Side-chain choices for a nanobody against a phage tail assembly protein

The target was a phage tail assembly protein from Gammaproteobacteria, or possibly one domain of it: MKLELTTPITAHGEEINEIEIRDPTGKDVRELGYPYQLNPDDSVKLLSAVVCKYITRLGNIPPSAVDSMTPPDLNMAGWMVARFFLGS

The starting binder was a nanobody of 120 residues: DVQLVESGGGLVQAGGSLRLSCAASGFTFSNNYMYWGRQAPGKGREWVSGINDDGSTKAYASSVKGRFTISRDNAKNTLYLQMNNLKPEDTALYYCAREDAFGDIGRPYWGQGTQVTVSS

Predicted structure:
Amino acid sequence: MKLELTTPITAHGEEINEIEIRDPTGKDVRELGYPYQLNPDDSVKLLSAVVCKYITRLGNIPPSAVDSMTPPDLNMAGWMVARFFLGS
Amino acid sequence: DVQLVESGGGLVQAGGSLRLSCAASGFTFSNNYMYWGRQAPGKGREWVSGINDDGSTKAYASSVKGRFTISRDNAKNTLYLQMNNLKPEDTALYYCAREDAFGDIGRPYWGQGTQVTVSS
Repeated sequence: MKLELTTPITAHGEEINEIEIRDPTGKDVRELGYPYQLNPDDSVKLLSAVVCKYITRLGNIPPSAVDSMTPPDLNMAGWMVARFFLGS
Repeated sequence: DVQLVESGGGLVQAGGSLRLSCAASGFTFSNNYMYWGRQAPGKGREWVSGINDDGSTKAYASSVKGRFTISRDNAKNTLYLQMNNLKPEDTALYYCAREDAFGDIGRPYWGQGTQVTVSS
């Protein structure tokens, strides 16, 4: 899966505008947890700290690069990561 | 205290191989992105290779891709760099580093580093 960024970030000394993300496995879920919570009213709460861990784990970019993502890009990334679990 | 201790460097002929080790202590190694960097005399630091926390994804600078292999053993808190087909331009002080959870790159904690010298 490719996560496209609207604002480029710097990783490994290079400017990038997309992050290649592998599919998560059961091991990833056991170690990192779920990147979201389900509320009783069917709403989904993204867990940003867990989302950031998945981006580093699955995309192999340093945490400093993840921290430089704009809030809109990080929000989109969180929903794209959550879709692995929610079956859309 | 965070400590990273590199070893395994030395003098090697061009075309030869070396395996570097980085022993880590003072932090949860298995939760950290790790990387190797190098600094040749009179030059700035250059990123060489990085590995995610469980080792499932790896990245390399174009200058070393296909010749170097990064790996980690989280049970031993150790990071490795297998360097094959070494060239004189690989001569440098090699160091390992980690990135912490706050995105603060934190100063790369390296000991003295380990010198790799490749002669032709």

Residues are numbered sequentially along each chain, without an antibody numbering scheme. All structures and effects on binding described here came from a structure prediction model, and none was measured in a laboratory.

The site combined helices and loops of the target. Its basic residues Arg22, Lys27 and Arg57 faced the nanobody's second binding loop, CDR2, with the target's acidic Asp28 and Glu31 close by. The target's stretch from Asn60 to Ser64 met CDR1 and CDR3 as well, and its His12 rested against the nanobody's framework residue Trp47. Each candidate was made from the running best, initially the starting design, and compared with it. Substitutions were always in the binder and came in pairs, so each outcome belonged to the pair.

Asn52→Gln/Ala59→Thr ranked lower than the start. Asn52 had formed hydrogen bonds with the target's Arg57 backbone and Asn60, while Ala59 had only grazed His12 and Asn60. The candidate could not be placed reliably on the target, so its new contacts were unknown, but glutamine may have been too long for position 52.

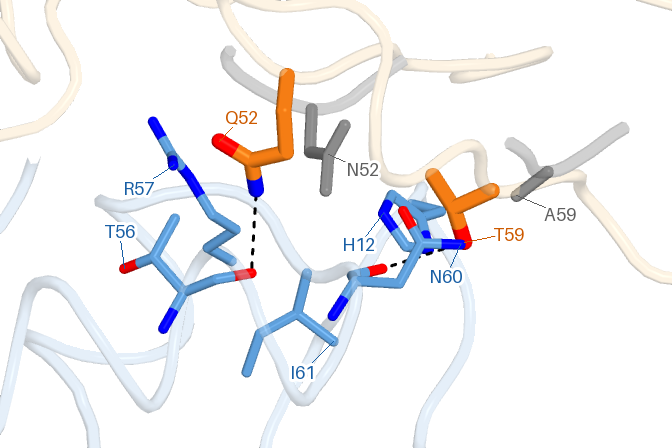
Asn52→Gln/Ala59→Thr near target His12, Arg57 and Asn60, with old side chains in gray, new ones in orange and target residues in blue. Here and below, any dashes link polar atoms that lie close in one sampled model; some don't hold up in repeat predictions, and the text doesn't count them.

Asp53→Asn/Asp104→Ser was predicted to impair binding. Asp53 had made a salt bridge with the target's Arg57, whereas Asp104 had no consistent partner. No dependable arrangement emerged for the new complex. Asparagine has roughly the shape of aspartate without its charge, so losing the salt bridge was a plausible cost.

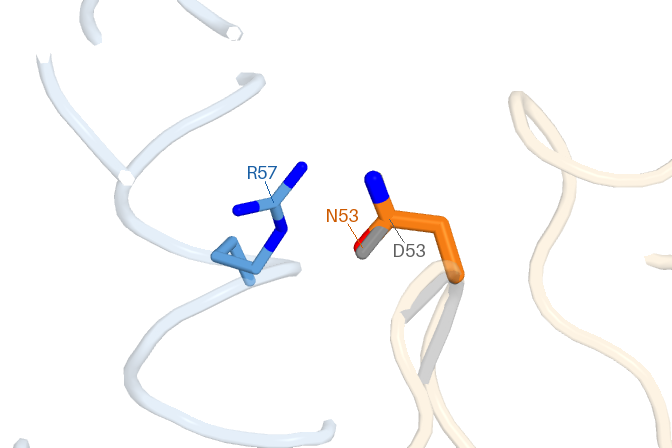
Asp53→Asn beside target Arg57, overlaid on the earlier design's pose.

Tyr33→Met/Ile51→Ser was expected to hurt. Tyr33 had lain along the target's Asn60, Ile61, Pro62 and Pro63, and Ile51 had just brushed Asn60. Aromatic rings sit well against prolines, and methionine offers no such flat face. That explanation remained an inference, since the candidate's placement was uncertain.

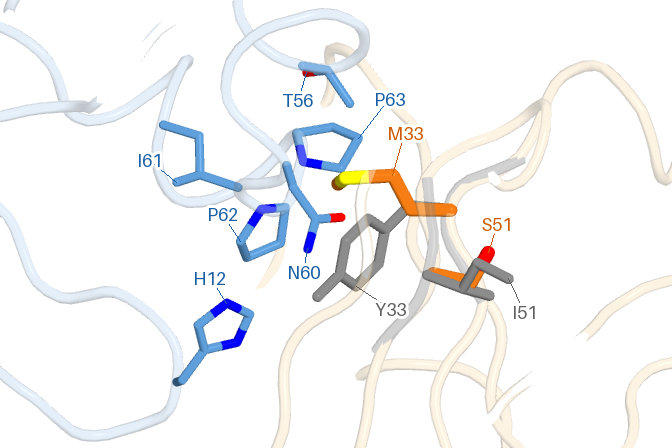
Tyr33→Met/Ile51→Ser near target Asn60, Pro62 and Pro63, overlaid on the earlier pose.

With Tyr33→Phe/Glu99→Arg, the design ranked lower. Glu99 had touched the target's Pro63 and hydrogen-bonded to both the backbone and side chain of Ser64. Arginine's side chain cannot accept hydrogen bonds as a carboxylate does, and phenylalanine lacks tyrosine's hydroxyl. Either difference could have mattered, and the modelled complex was too uncertain to say which.

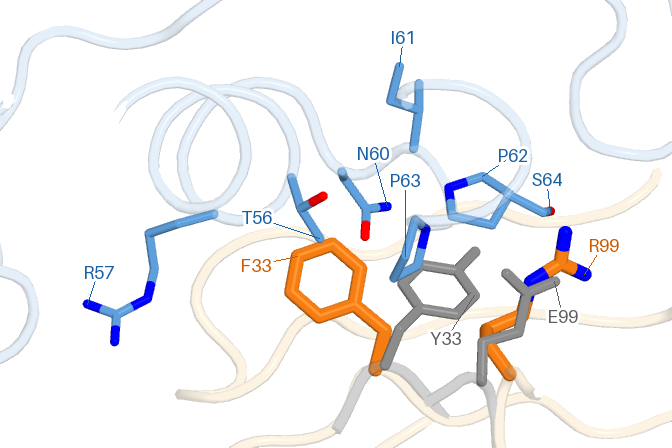
Tyr33→Phe/Glu99→Arg near target Asn60, Pro63 and Ser64, overlaid on the earlier pose.

Ser56→Lys/Phe102→Tyr was predicted to impair binding. Ser56 had hydrogen-bonded to the target's Arg22, and Phe102 had made no lasting contact. The new side chains could not be located with confidence, though a lysine at 56 would probably have brought positive charge close to that arginine.

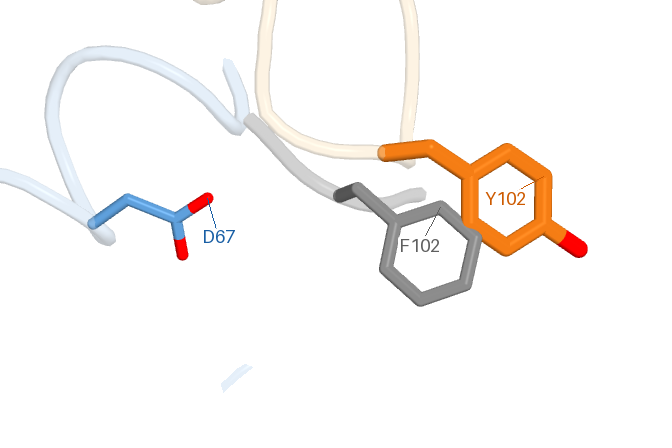
Phe102→Tyr with target Asp67, overlaid on the earlier pose.

Asn52→Asp/Glu99→Trp also ranked lower, with no clear binding orientation. Aspartate lacks the amide with which Asn52 could donate a hydrogen bond to the target's Arg57 backbone. Tryptophan, meanwhile, put a bulky ring in place of the carboxylate that had engaged the target's Ser64, so both polar attachments may have suffered.

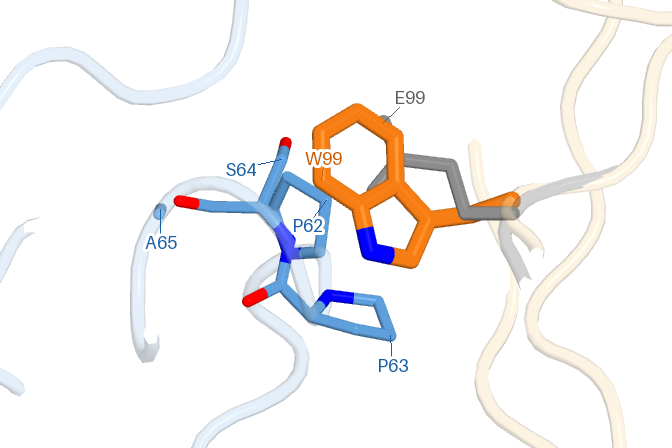
Glu99→Trp near target Pro62, Pro63 and Ser64, overlaid on the earlier pose.

Ala101→Leu/Ile105→Thr was predicted to improve binding. Ala101 had made no regular contact, but leucine reached the target's Thr56 and Pro63, while the change at 105 gave up a contact with Ser64. Elsewhere, the binder's Tyr33 traded its contact with Ile61 for one with Thr56 and gained a hydrogen bond to Asn60, and Phe102 met the target's Leu32. Better nonpolar packing was a likely reason for the gain. Both substitutions were carried forward in the new running best.

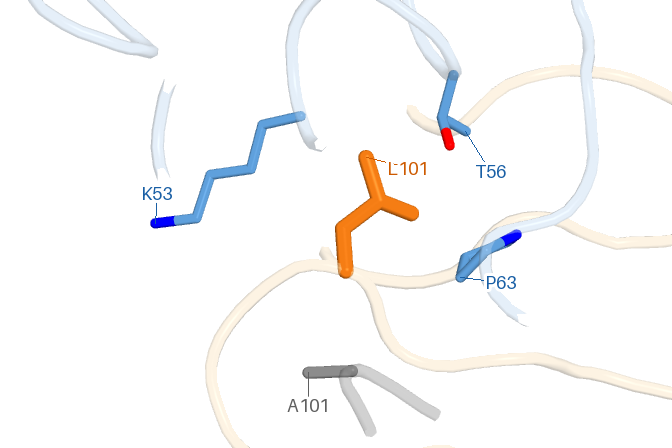
Ala101→Leu beside target Lys53, Thr56 and Pro63.

Leu101→Glu/Phe102→Arg ranked far lower than this new running best. Leu101 had covered the target's Thr56 and Pro63, and Phe102 had leaned on Leu32 and Lys53. The candidate had no trustworthy placement. Charged groups probably suited these packing roles poorly, especially an arginine next to the target's lysine.

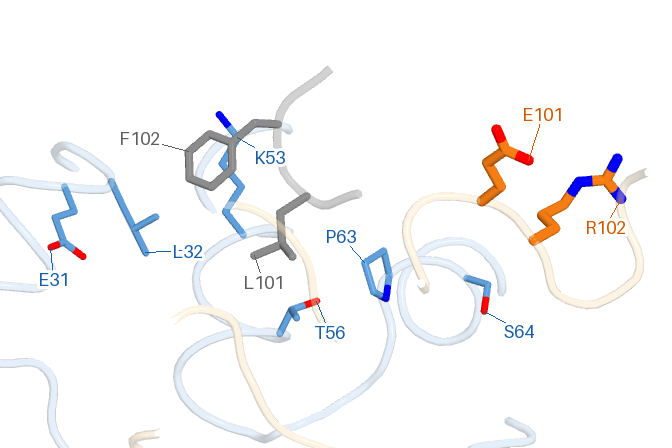
Leu101→Glu/Phe102→Arg near target Leu32, Lys53, Thr56 and Pro63, overlaid on the earlier pose.

Ser56→Val/Leu101→Met was expected to hurt. Valine lost serine's hydrogen bond to the target's Arg22, and methionine kept contact with Thr56 but touched Lys53 instead of Pro63. The binder's Asn52 gained hydrogen bonds to the Thr56 backbone and Asn60. However, Tyr33 lost its Thr56 contact and its hydrogen bond to Asn60, and the binder's Asp54 lost its salt bridge to Lys27. The losses apparently outweighed the gains.

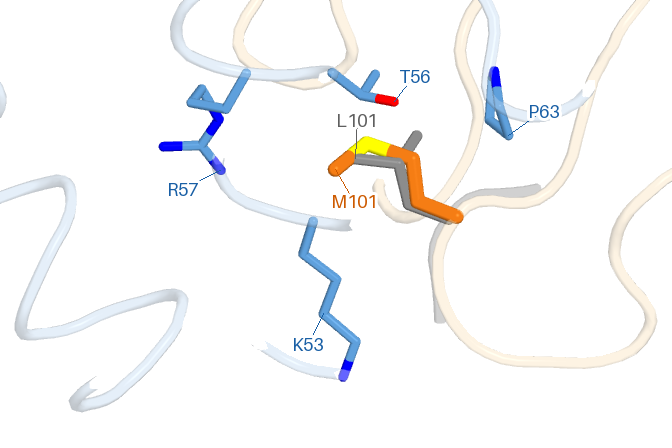
Leu101→Met beside target Lys53, Thr56 and Pro63.

Asn52→Lys/Asp53→Glu was predicted to impair binding severely. Both original residues had engaged the target's Arg57, Asn52 through a hydrogen bond to its backbone and Asp53 through a salt bridge. The new geometry was unresolved. Lysine may have crowded and repelled the arginine, while glutamate kept the negative charge on a longer arm that may have fitted less well.

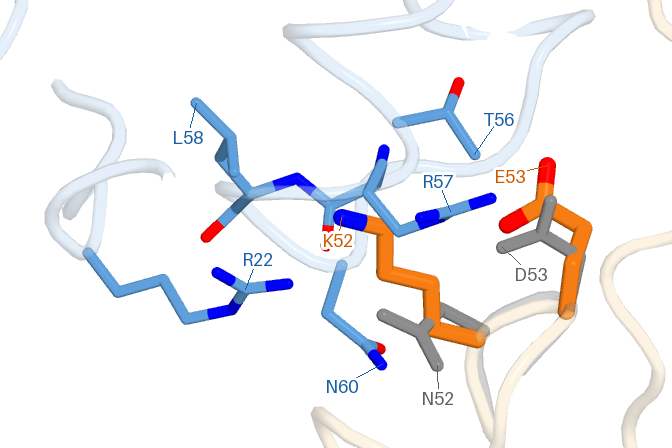
Asn52→Lys/Asp53→Glu near target Arg22, Arg57 and Asn60, overlaid on the earlier pose.

The candidate with Asn52→Phe/Asp54→Glu ranked far lower. Asp54 had formed salt bridges with the target's Lys27 and Arg57 while lying close to the acidic Asp28 and Glu31. A longer acid might have upset that balance, and phenylalanine at 52 added bulk with no side-chain hydrogen bonding. There was no reliable structure against which to check either idea.

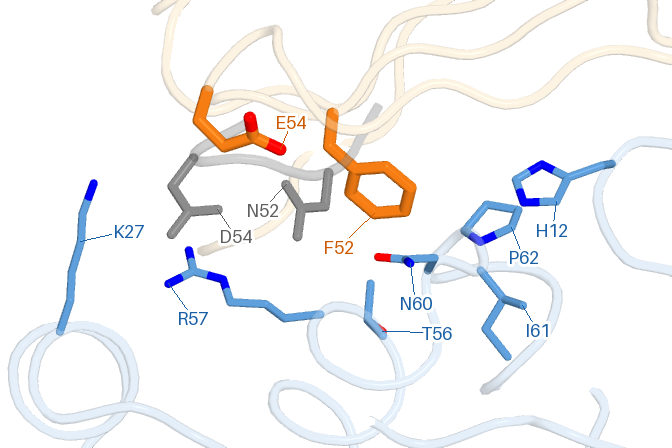
Asn52→Phe/Asp54→Glu near target Lys27, Arg57 and Asn60.

Thr57→Asn/Glu99→Tyr was expected to hurt greatly. The binder's Thr57 had nestled against the target's Arg22 and Asn60, hydrogen-bonding to the latter, and Glu99 had held Ser64. The prediction did not settle on a docking position. Losing threonine's compact, branched shape, glutamate's carboxylate or both could have been responsible.

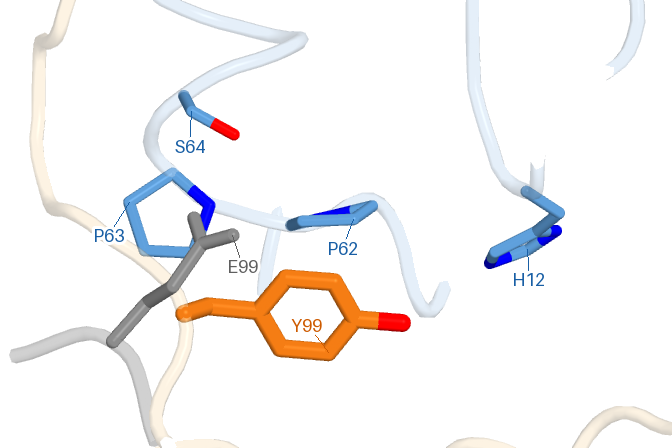
Glu99→Tyr near target Pro62, Pro63 and Ser64, overlaid on the earlier pose.

Tyr33→Phe/Phe102→Arg ranked far below the running best. Tyr33 by now had a hydrogen bond to the target's Asn60, which phenylalanine's side chain could not supply. Arginine at 102 again removed the ring that had rested against Leu32 and Lys53. Both were plausible costs, although the new contacts could not be established.

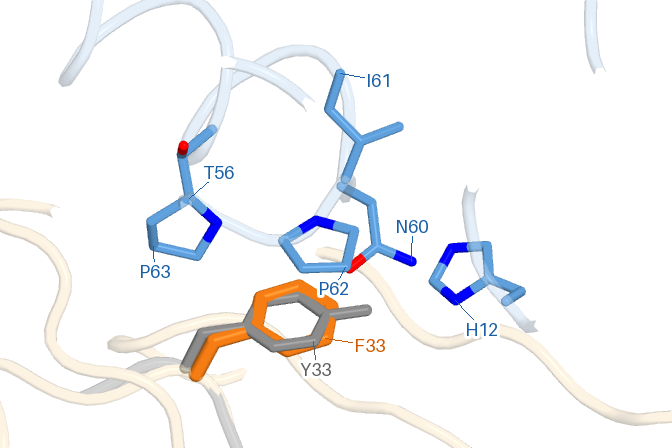
Tyr33→Phe among target His12, Thr56, Asn60, Pro62 and Pro63.

Ser56→Arg/Thr57→Ser was predicted to impair binding. The new arginine formed a salt bridge with the target's Asp28, but it lost the hydrogen bond to Arg22 and sat near the like charges of Arg22 and Arg57. Serine at 57 still touched Asn60, without threonine's hydrogen bonds to it or its contact with Arg22. The binder's Tyr33 also lost interactions with Thr56, Asn60 and Pro63. The added salt bridge seemed too little to compensate.

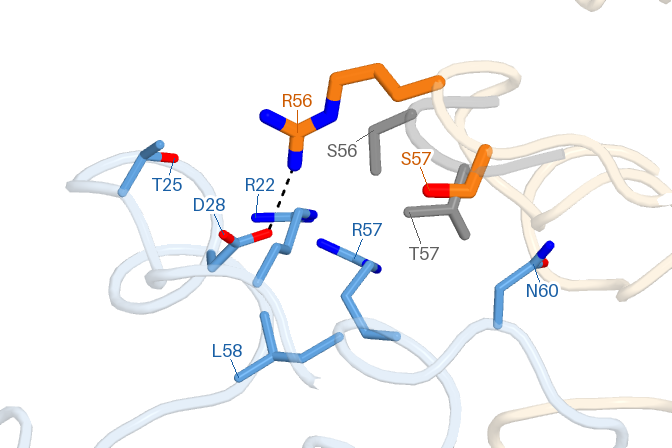
Ser56→Arg/Thr57→Ser near target Arg22, Asp28, Arg57 and Asn60.

Asn52→Ser/Gly106→Ser ranked far higher. Serine at 52 stayed against the target's Arg57 without asparagine's hydrogen bond to the backbone, and position 106 had no consistent target contact before or after. The binder's Thr57 gained contact with the target's Leu58, while Asp53 kept its salt bridge to Arg57 but no longer pressed against it. These modest shifts did not explain so large a gain. A smaller residue at 52 may have let CDR2 settle better, or Ser106 may have steadied CDR3. Both substitutions joined the running best.

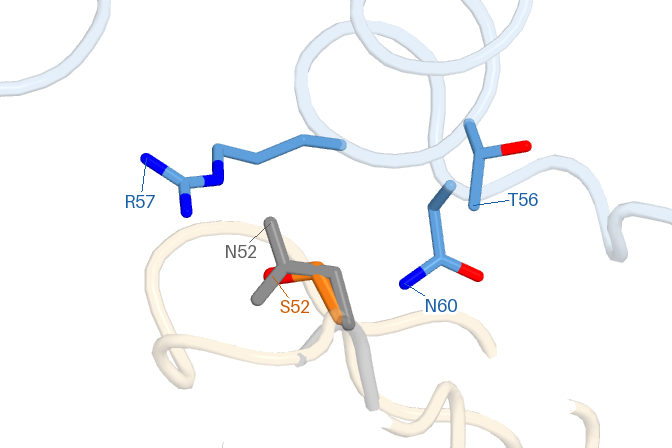
Asn52→Ser beside target Thr56, Arg57 and Asn60.

Tyr33→Ser/Asp54→Arg was predicted to impair binding sharply. In the running best, Tyr33 had hydrogen-bonded to the target's His12 and Asn60 while covering Pro62 and Pro63, and Asp54 had paired with Arg22, Lys27 and Arg57. The candidate gave no convincing complex, plausibly because it both removed the ring and turned a positive charge toward a basic cluster.

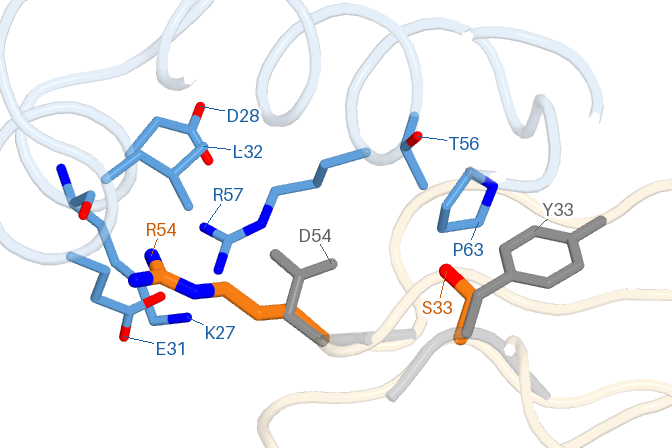
Tyr33→Ser/Asp54→Arg near target Lys27, Asp28, Glu31, Arg57 and Pro63, overlaid on the earlier pose.

Tyr33→Phe/Ser52→Asn was expected to hurt considerably. It removed the hydroxyl that could bond to the target's His12 and Asn60 and restored the larger starting residue beside Arg57. The resulting placement was doubtful. The outcome fitted a preference for tyrosine at 33, serine at 52 or both.

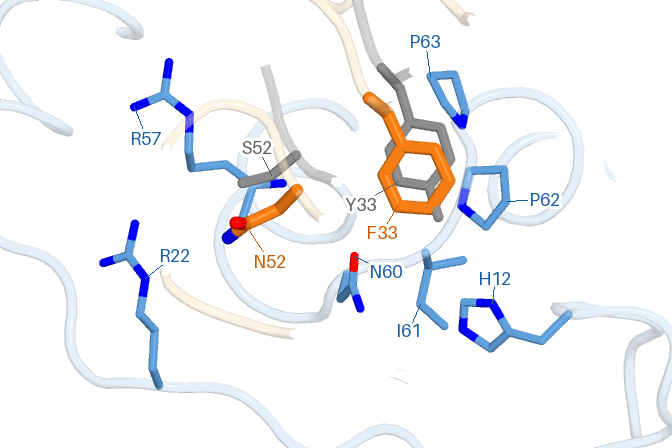
Tyr33→Phe/Ser52→Asn near target His12, Arg57, Asn60 and Pro63.

Thr57→Ser/Leu101→Val ranked far lower. Serine kept a hydrogen bond to the target's Arg57 backbone and still touched Asn60, but lost the hydrogen bonds to Asn60 and the contacts with Arg22 and Leu58. Valine no longer reached Thr56 or Pro63. Elsewhere in the binder, Tyr33 shifted from the target's Thr56 to Ile61, and both Tyr33 and Gly50 lost hydrogen bonds to Asn60, although Lys58 gained one through its backbone. Trimming just one carbon from each side chain appeared to unsettle much of the interface.

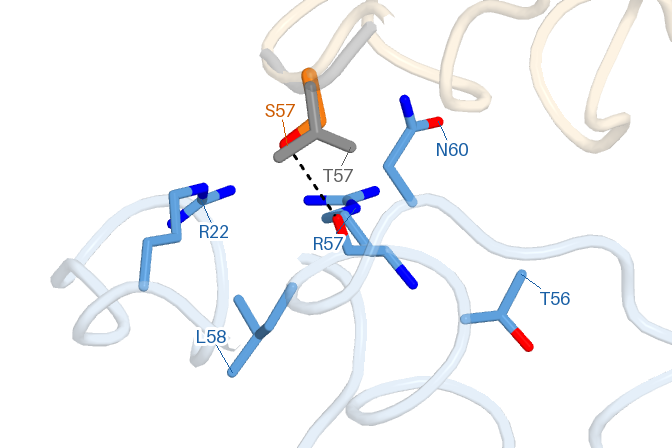
Thr57→Ser near target Arg22, Arg57, Leu58 and Asn60.

The best design overall carried Asn52→Ser/Ala101→Leu/Ile105→Thr/Gly106→Ser. It ranked far higher than the start, and its interface was predicted with moderate confidence.

Its sequence was: DVQLVESGGGLVQAGGSLRLSCAASGFTFSNNYMYWGRQAPGKGREWVSGISDDGSTKAYASSVKGRFTISRDNAKNTLYLQMNNLKPEDTALYYCAREDLFGDTSRPYWGQGTQVTVSS

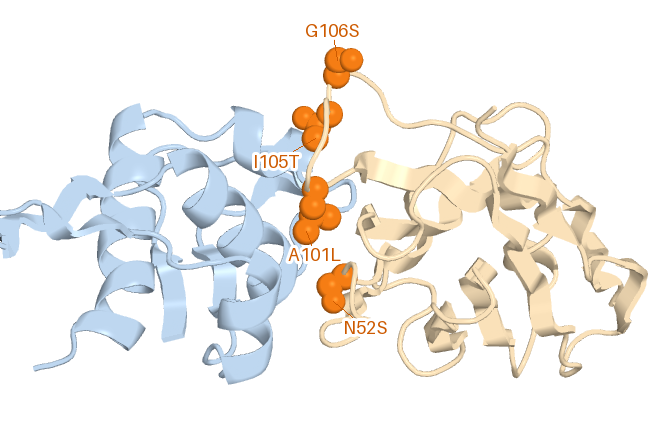
The whole final complex, with the target in pale blue, the binder in pale orange and side chains that differ from the start as orange spheres.

Against this target, the predictions favored a CDR2 of short acidic and small polar side chains. The binder's Asp53 and Asp54 met the basic patch of Arg22, Lys27 and Arg57, with Ser52 fitting against Arg57 and Ser56 bonding to Arg22. The target's Asn60 was a hydrogen-bonding hub for the binder's Thr57, Tyr33 and Gly50 backbone, and the tyrosine also supplied a ring to cover Pro62 and Pro63. In CDR3, the favored combination was glutamate at 99 for the target's Ser64, leucine at 101 for Thr56 and Pro63, and phenylalanine at 102 beside Lys53. Thr105 ultimately touched Pro63 and hydrogen-bonded to the target's Asp67, and the framework's Trp47, never varied, stayed against His12.

Within the limits of paired substitutions, the predictions argued against positive charge at binder positions 52, 54, 56 and 102, bulk at 52, and replacing the acids at 53, 54 and 99. They also gave reason to distrust seemingly conservative swaps, since every candidate with phenylalanine at 33, serine at 57, or valine or methionine at 101 ranked lower. What they favored was compact polar groups facing the target's arginines and Asn60, with enough nonpolar reach to cover Thr56 and Pro63.